# Substitutions in a nanobody against a Spo0A homolog

The target is the stage 0 sporulation protein A homolog from Oscillospiraceae.

Target sequence: MEILLVDDERLARACTQSMLEEILSGVEVRFHHASTAAQALEWLEDRGAPDLAIVDYKMPKCSGLELVERAGPCCPGTVWVLLSGYDLADERSRIEAAGVRFTLSKPAGVEEFSTVVSHIWGNGGAMP

Starting nanobody, numbered sequentially along the chain: QVQLVETGGGLVQAGGSLRLSCAASGNISSVKVYGWFRQAPGKQRELVAAILNNGELVYADSVKGRFTISRDNTKGSVYLQMNSLKPEDTAVYYCAALLNLDNYENFDYWGRGTQVTVSS

In silico complex, binder last:
């Protein structure tokens, strides 16, 4: 399973990875890191689509939503998750049109990510 | 419930090295992340390096390749080896501990800091 983490804050990506490793214990997972939307797009061009992408909304120059809008058409099997520190109600139509599957409010922890993972891999104990 | 005490600061010439130590005591088995932060006069406190309990290391771009964070789990000690020091590394350095990964923007416990001064 390939997971892409996109966030300009390195500690944020490291903490998200650590939480996902705990949730996905017993699953073989590869994590890929990008600090900008440009780095994420370059990785997608070189390596193809991940299974799951966790993208921070607020990033310099190119927002996480703009990233999903650009990359989504080329990644039809990717589950896109958008992290935001504030309410995105004004962006709801745009978020849905881009194909974002989940929006999480920061701070997002093990409970929030567990919920996302359970919806992706089914309900009723599909998780390990 | 976690106490952190930094040592090893001081005055050093540019190009020199220092090793900071952080002695952690109390309920240290609950710590998920140890971090070194620094604050220069008139500037905001910034993360320098962190070590997560899964072994992952994080460095600020400005120190990568020059600084190394490490931990001795048996002693409850965290270290910052600082090489090739520059005048812009001059700051008060703080050790910090985080108990919950979702709260990484707000470390729970902080030391009092140790001054590092790099002269040109």
């Amino acid at each position: 399973m390939e997971i892409l983490l996109v966030d300009d804050e390195r500690l944020a990506r490291a903490c998200t990875q650590s939480m996902l490793e705990e949730i996905l214990s017993g699953v073989e997972v590869r994590f890929h890191h990008a600090s900008t939307a440009a780095q994420a797009l370059e990785w997608l061009e070189d390596r193809g689509a991940p299974d799951l992408a966790i993208v921070d909304y607020k990033m310099p120059k190119c927002s996480g939503l703009e990233l999903v809008e650009r990359a989504g058409p080329c990644c039809p099997g990717t589950v896109w998750v958008l992290l935001s520190g504030y309410d995105l109600a004004d962006e709801r139509s745009r978020i849905e049109a881009a194909g974002v599957r989940f929006t999480l409010s920061k701070p997002a922890g093990v409970e929030e990510f567990s919920t996302v993972v359970s919806h992706i891999w089914g309900n009723g104990g599909a998780m390990p | 419930q976690v106490q952190l005490v930094e040592t090893g600061g001081g005055l050093v010439q540019a190009g020199g090295s220092l090793r900071l130590s952080c002695a952690a005591s109390g309920n240290i088995s609950s710590v998920k992340v140890y971090g070194w932060f620094r604050q220069a006069p008139g500037k905001q406190r910034e993360l320098v390096a962190a070590i997560l309990n899964n072994g992952e290391l994080v460095y600020a771009d400005s120190v990568k390749g020059r600084f190394t964070i490490s931990r001795d789990n048996t002693k409850g000690s965290v270290y910052l080896q600082m090489n090739s020091l520059k005048p812009e590394d001059t700051a008060v350095y703080y050790c910090a501990a985080l108990l919950n990964l979702d709260n990484y923007e707000n470390f729970d416990y902080w030391g009092r800091g140790t001054q590092v001064t790099v002269s040109s």

Every structure here, and every verdict on whether binding rises or falls, is computed rather than measured.

## Round 1

Q: The binder's CDR3 loop takes isoleucine in place of Leu101, phenylalanine in place of Tyr104 and valine in place of Phe107. Leu101 touches target Cys15, Ser18 and Met19; Tyr104 touches target Leu11, Ala12 and Cys15; Phe107 also meets Leu11. Is binding unchanged?

A: No, predicted binding falls sharply, and the starting design remains the parent for the next substitutions. No reliable pose emerges, and no single substitution can be blamed.

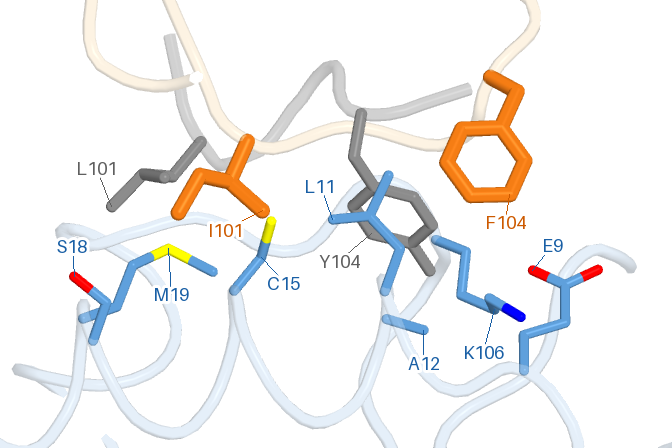
Ile101 and Phe104 overlaid on the parent's pose near target Leu11, Cys15 and Met19, with old side chains gray, new ones orange and target residues blue. Each close-up shows one of several predicted models, with close polar atoms joined by dashes; some don't hold up in repeat predictions, and the text doesn't count them.

## Round 2

Q: In CDR2, Glu56 rests against target Ala14, while CDR3's Asn103 has no steady partner. Do aspartate in place of Glu56 and tyrosine in place of Asn103 improve complementarity?

A: Yes, predicted binding improves, and this becomes the parent. Tyr103 covers target Leu11, Ala12 and Cys15, while Tyr104 shifts toward target Gly85, Lys106 and Pro107. The added nonpolar coverage may outweigh Asp56's like charge near target Glu21, though neither substitution is tested alone.

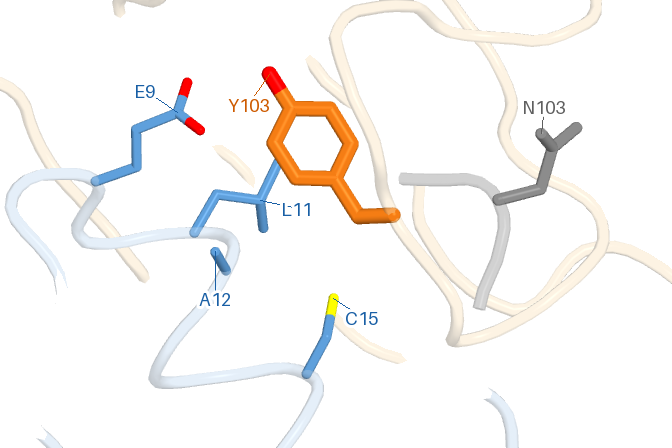
Tyrosine replacing Asn103, beside target Leu11, Ala12 and Cys15.

## Round 3

Q: Would isoleucine in place of Leu101, which lies against target Cys15, Ser18 and Met19, help or hurt by itself?

A: It hurts badly in the prediction. Ile101 loses Ser18, and Tyr103 leaves target Leu11 and Ala12. Branching next to the backbone may fit this helix surface poorly.

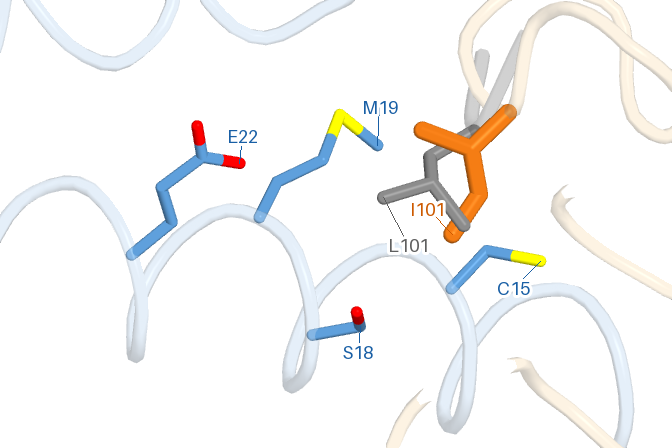
Isoleucine replacing Leu101, beside target Cys15, Ser18 and Met19.

## Round 4

Q: CDR2's Asn54 hydrogen-bonds to target Ser18 and Glu21. Would histidine in place of Asn54 compromise the binder's hold?

A: Yes, the modelled hold weakens greatly. His54 keeps the bond to Ser18 but loses Glu21, and Tyr103 slides off the target helix. The ring probably cannot bridge both partners as the amide does.

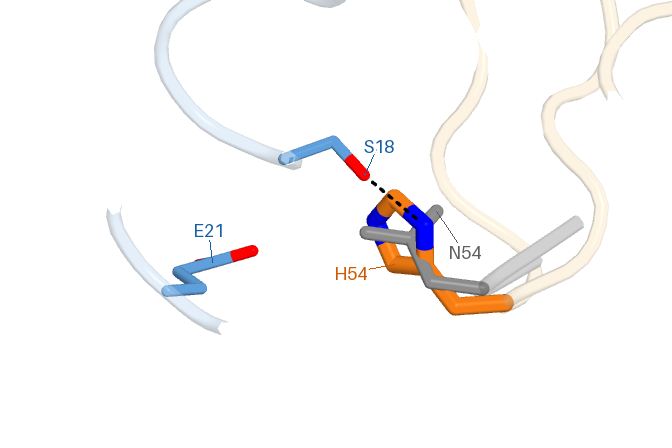
Histidine replacing Asn54, beside target Ser18 and Glu21.

## Round 5

Q: CDR2's Leu52 sits against target Ala14 and Cys15. True or false: with alanine in place of Leu52, the binder falls short of the parent.

A: True, predicted binding is far weaker, with no dependable pose. A methyl group is probably too short to reach these small target residues.

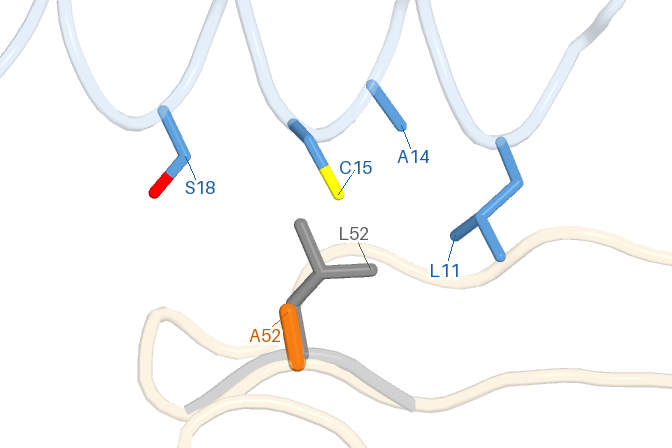
Alanine replacing Leu52, overlaid on the parent's pose near target Ala14 and Cys15.

## Round 6

Q: CDR1's Val33 grazes target Leu11 and Cys15, and Leu101 covers target Cys15, Ser18 and Met19. Do glutamate in place of Val33 and tyrosine in place of Leu101 destabilize the association?

A: Yes, the computed association is much less stable, and its geometry is uncertain. A charge beside nonpolar Leu11 could be costly, but the two effects are not separated.

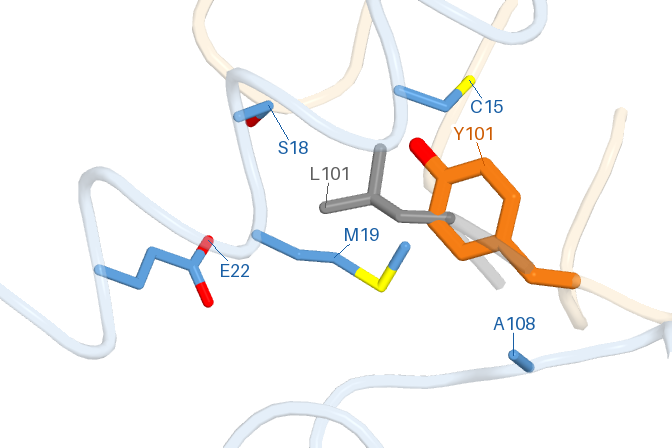
Tyrosine replacing Leu101, overlaid on the parent's pose near target Cys15, Ser18 and Met19.

## Round 7

Q: Val33 and Leu52 border target Cys15, and CDR2's Tyr59 brushes target Arg10. Do tryptophan in place of Val33, tyrosine in place of Leu52 and aspartate in place of Tyr59 leave binding unchanged?

A: No, predicted binding drops steeply, without a trustworthy pose. Two large rings may crowd the helix.

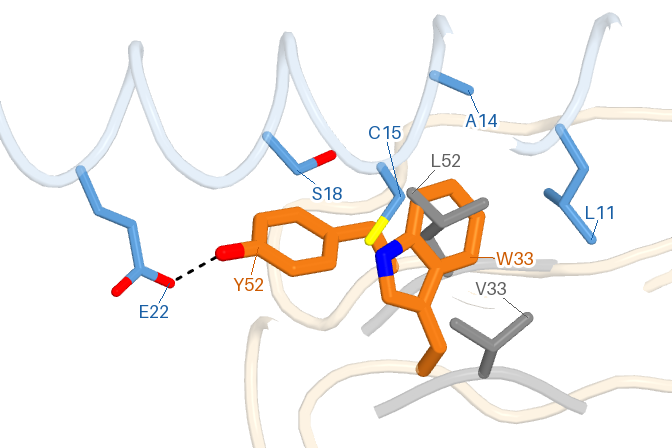
Tyr52 and Trp33 with target Leu11, Ala14 and Cys15.

## Round 8

Q: CDR2's Val58 contacts target Arg10 and Leu11, Leu101 reaches target Met19, and Phe107 meets Leu11. Is complementarity improved by glutamine in place of Val58, serine in place of Leu101 and methionine in place of Phe107?

A: No, predicted binding is far worse, and no convincing pose forms. Making two greasy contact residues polar is a plausible cause.

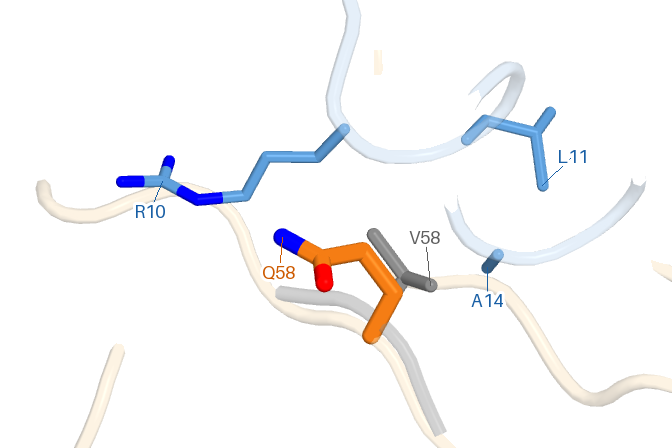
Glutamine replacing Val58, overlaid on the parent's pose near target Arg10 and Leu11.

## Round 9

Q: Leu52 covers target Ala14 and Cys15, and Asn54 bonds to target Ser18 and Glu21. Would threonine in place of Leu52 and proline in place of Asn54 help or hurt?

A: They hurt severely in the model, which settles on no firm pose. Threonine offers less nonpolar reach and proline donates no hydrogen bond, so either could be responsible.

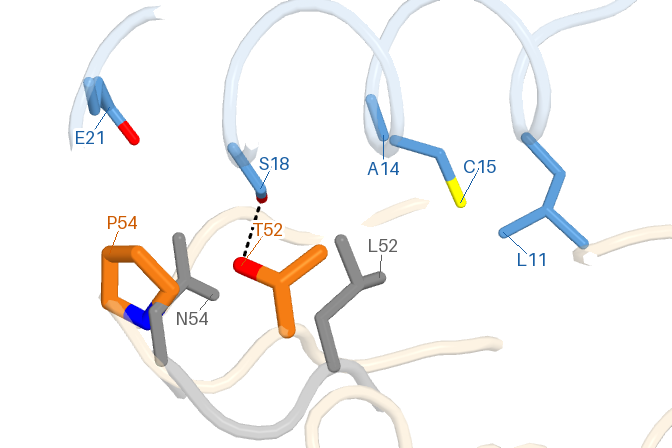
Thr52 and Pro54 with target Ala14, Cys15, Ser18 and Glu21.

## Round 10

Q: Would isoleucine in place of Val58, which touches target Arg10 and Leu11, compromise the hold?

A: Yes, the predicted hold is far weaker. Ile58 trades Leu11 for target Ala14, and Tyr103 leaves the helix, although Tyr59 gains a backbone hydrogen bond to Arg10. The extra carbon may be too much for a snug site.

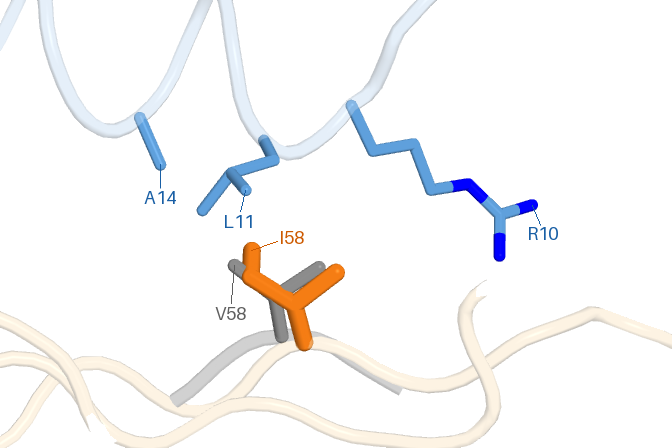
Isoleucine replacing Val58, beside target Arg10, Leu11 and Ala14.

## Round 11

Q: True or false: with aspartate in place of Asn54, the partner of target Ser18 and Glu21, the binder no longer matches the parent.

A: True, computed binding is much poorer. Both hydrogen bonds vanish, and Asp54 sets a negative charge near Glu21. With round 4, this suggests that the site prefers a compact, neutral donor.

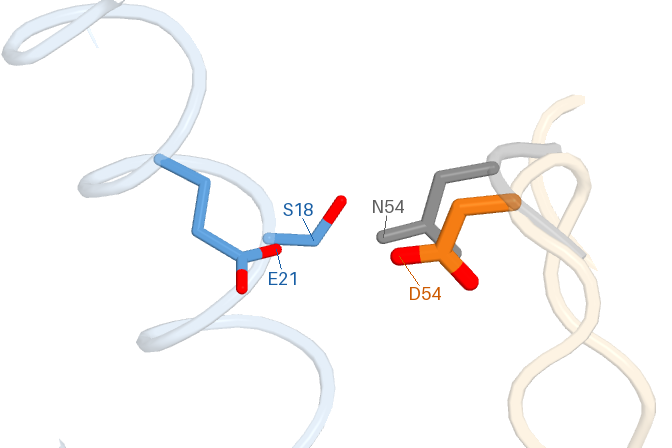
Aspartate replacing Asn54, beside target Ser18 and Glu21.

## Round 12

Q: Tyr103 covers target Leu11, Ala12 and Cys15. Does leucine in place of Tyr103 make the association less stable?

A: Yes, predicted stability declines. Leu103 touches target Pro107 instead, and Tyr104 returns to Leu11 and Ala12, giving up target Gly85 and Lys106. Two rings apparently cover this surface better than one.

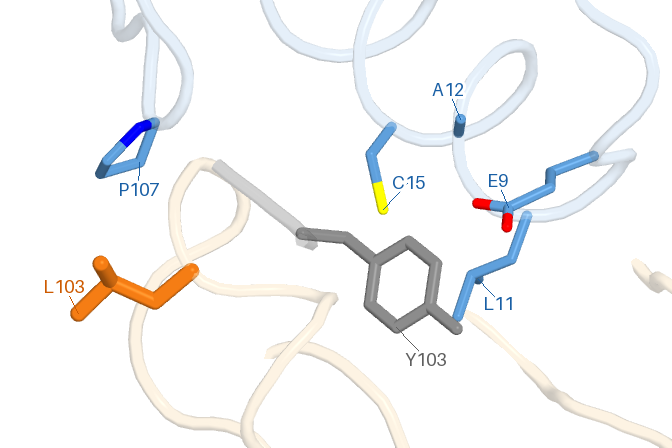
Leucine replacing Tyr103, with target Leu11, Ala12, Cys15 and Pro107.

## Round 13

Q: Val33 grazes target Leu11 and Cys15, Tyr59 grazes target Arg10, and Tyr104 contacts target Gly85, Lys106 and Pro107. Is binding unchanged with leucine in place of Val33, arginine in place of Tyr59 and phenylalanine in place of Tyr104?

A: No, predicted binding falls a long way. Leu33 and Arg59 stay peripheral, while Phe104 takes over target Leu11, Ala12 and Cys15. Binder Glu105 nears target Glu9, possibly adding repulsion, but the cause is unresolved.

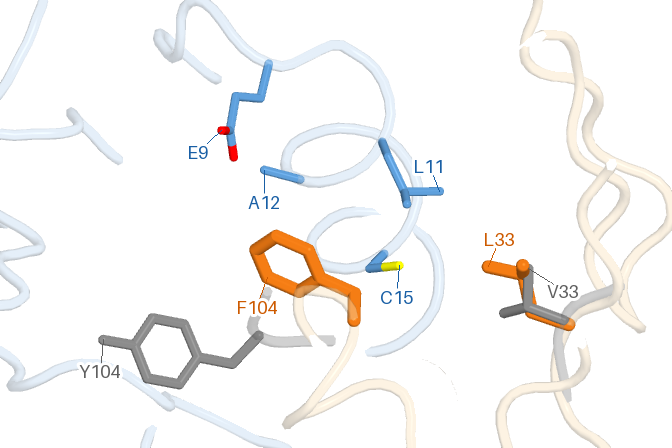
Phe104 and Leu33 near target Glu9, Leu11 and Cys15, with the parent overlaid on the new pose.

## Round 14

Q: Tyr59 skims target Arg10, Leu101 covers target Cys15, Ser18 and Met19, and Asp102 touches target Pro107. Do leucine in place of Tyr59, tyrosine in place of Leu101 and serine in place of Asp102 improve complementarity?

A: Yes, predicted binding improves, giving a new parent. Tyr101 keeps leucine's partners, Ser102 meets Met19, and binder Lys32 forms a salt bridge with target Glu22. Credit cannot be divided, but Tyr101 is evidently tolerated, casting suspicion on Glu33 in round 6. Tyr103 moves from the helix to Pro107 here too, so that shift alone cannot explain earlier losses.

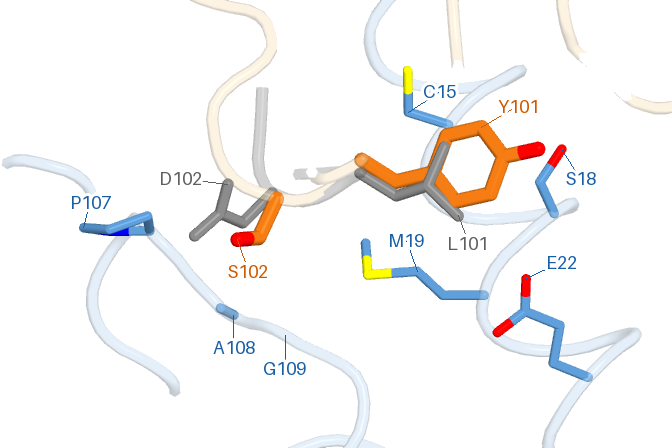
Tyr101 and Ser102 beside target Cys15, Ser18, Met19 and Pro107.

## Round 15

Q: Leu57 lacks a steady partner, Val58 touches target Arg10 and Leu11, and Ser102 touches target Met19. Would phenylalanine in place of Leu57, alanine in place of Val58 and tyrosine in place of Ser102 help or hurt?

A: They hurt heavily, by prediction. Phe57 only skims Arg10, Ala58 keeps valine's partners, and Tyr102 lies against target Pro107 and Gly109. Asn54 loses target Ser18 and Tyr104 loses Leu11, so the added bulk may shift the binder.

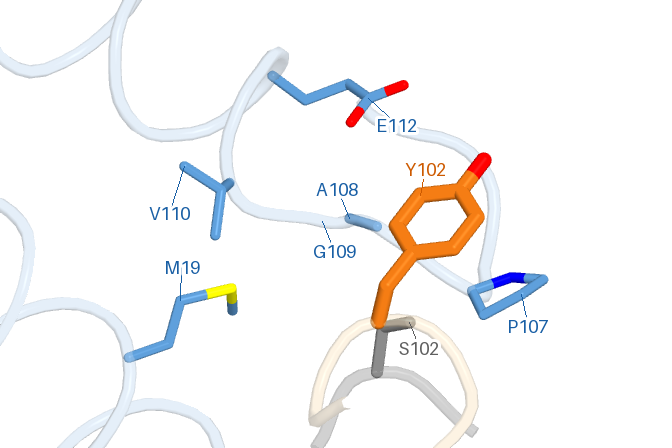
Tyrosine replacing Ser102, beside target Met19, Pro107 and Gly109.

## Round 16

Q: Would alanine in place of Ser102, which rests on target Met19, compromise the hold?

A: Unlikely; the predicted hold tightens, and this becomes the parent. Ala102 only lightly touches target Met19, Pro107, Ala108 and Gly109. Contacts do not explain the gain, though shedding a hydroxyl may suit this largely nonpolar corner.

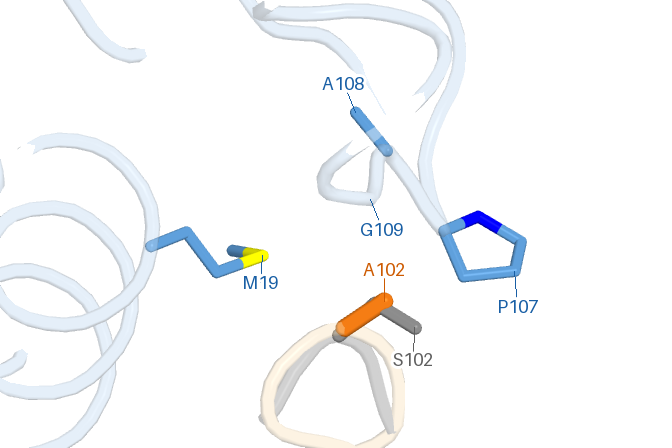
Alanine replacing Ser102, beside target Met19, Pro107, Ala108 and Gly109.

## Round 17

Q: Leu59 skims target Arg10, Tyr101 covers target Cys15, Ser18 and Met19, and Tyr104 is back on target Leu11, Ala12 and Cys15. True or false: isoleucine in place of Leu59, aspartate in place of Tyr101 and leucine in place of Tyr104 leave the binder weaker than the parent.

A: True, predicted binding is far weaker, with no credible pose. Losing both rings and putting a charge near Met19 probably spoils the packing.

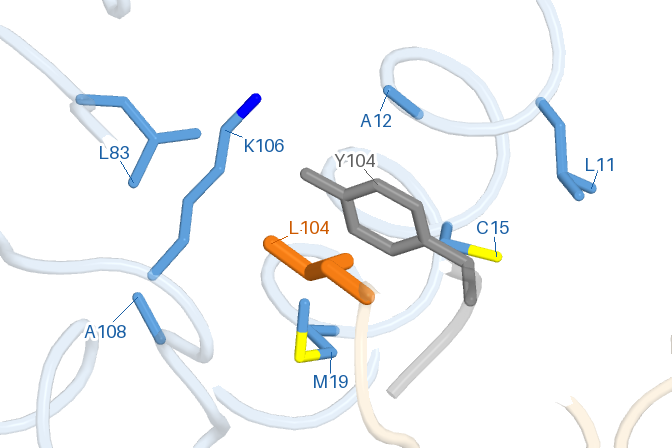
Leucine replacing Tyr104, overlaid on the parent's pose near target Leu11, Ala12 and Cys15.

## What the predictions favor

The best design comes from round 16 and carries Asp56, Leu59, Tyr101, Ala102 and Tyr103. It has a confidently modelled interface and is predicted to bind far better than the start.

Final sequence: QVQLVETGGGLVQAGGSLRLSCAASGNISSVKVYGWFRQAPGKQRELVAAILNNGDLVLADSVKGRFTISRDNTKGSVYLQMNSLKPEDTAVYYCAALLNYAYYENFDYWGRGTQVTVSS

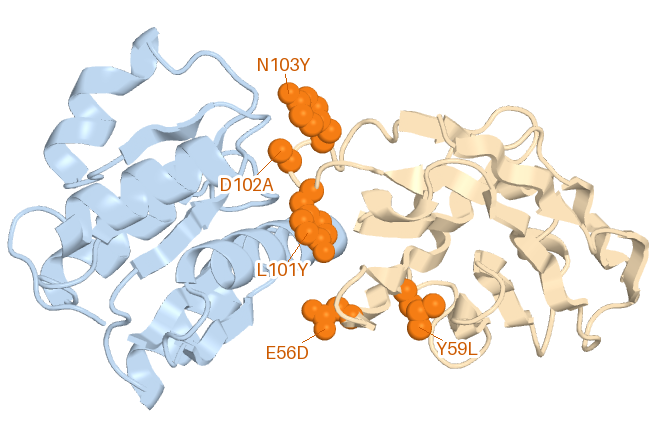
The final complex, with the target pale blue, the binder pale orange and side chains that differ from the start as orange spheres.

The predictions favor nonpolar coverage of the target helix from Leu11 to Met19. Binder Leu47, Val58, Tyr104 and Phe107 gather around target Leu11, and Leu52 reaches target Ala14. Binder position 101 suits tyrosine or leucine against target Met19, position 102 suits a small nonpolar residue, and position 103 suits a ring, which ends up on target Pro107.

Among polar contacts, the models favor neutral Asn54 bridging target Ser18 and Glu21. Salt bridges join binder Lys32 to target Glu22 and binder Glu105 to target Lys106, though neither is tested directly.

They disfavor shrinking Leu52, isoleucine at binder position 58 or 101, and histidine or aspartate at 54. Charges beside the nonpolar patch also look risky, although that evidence comes only from combined substitutions.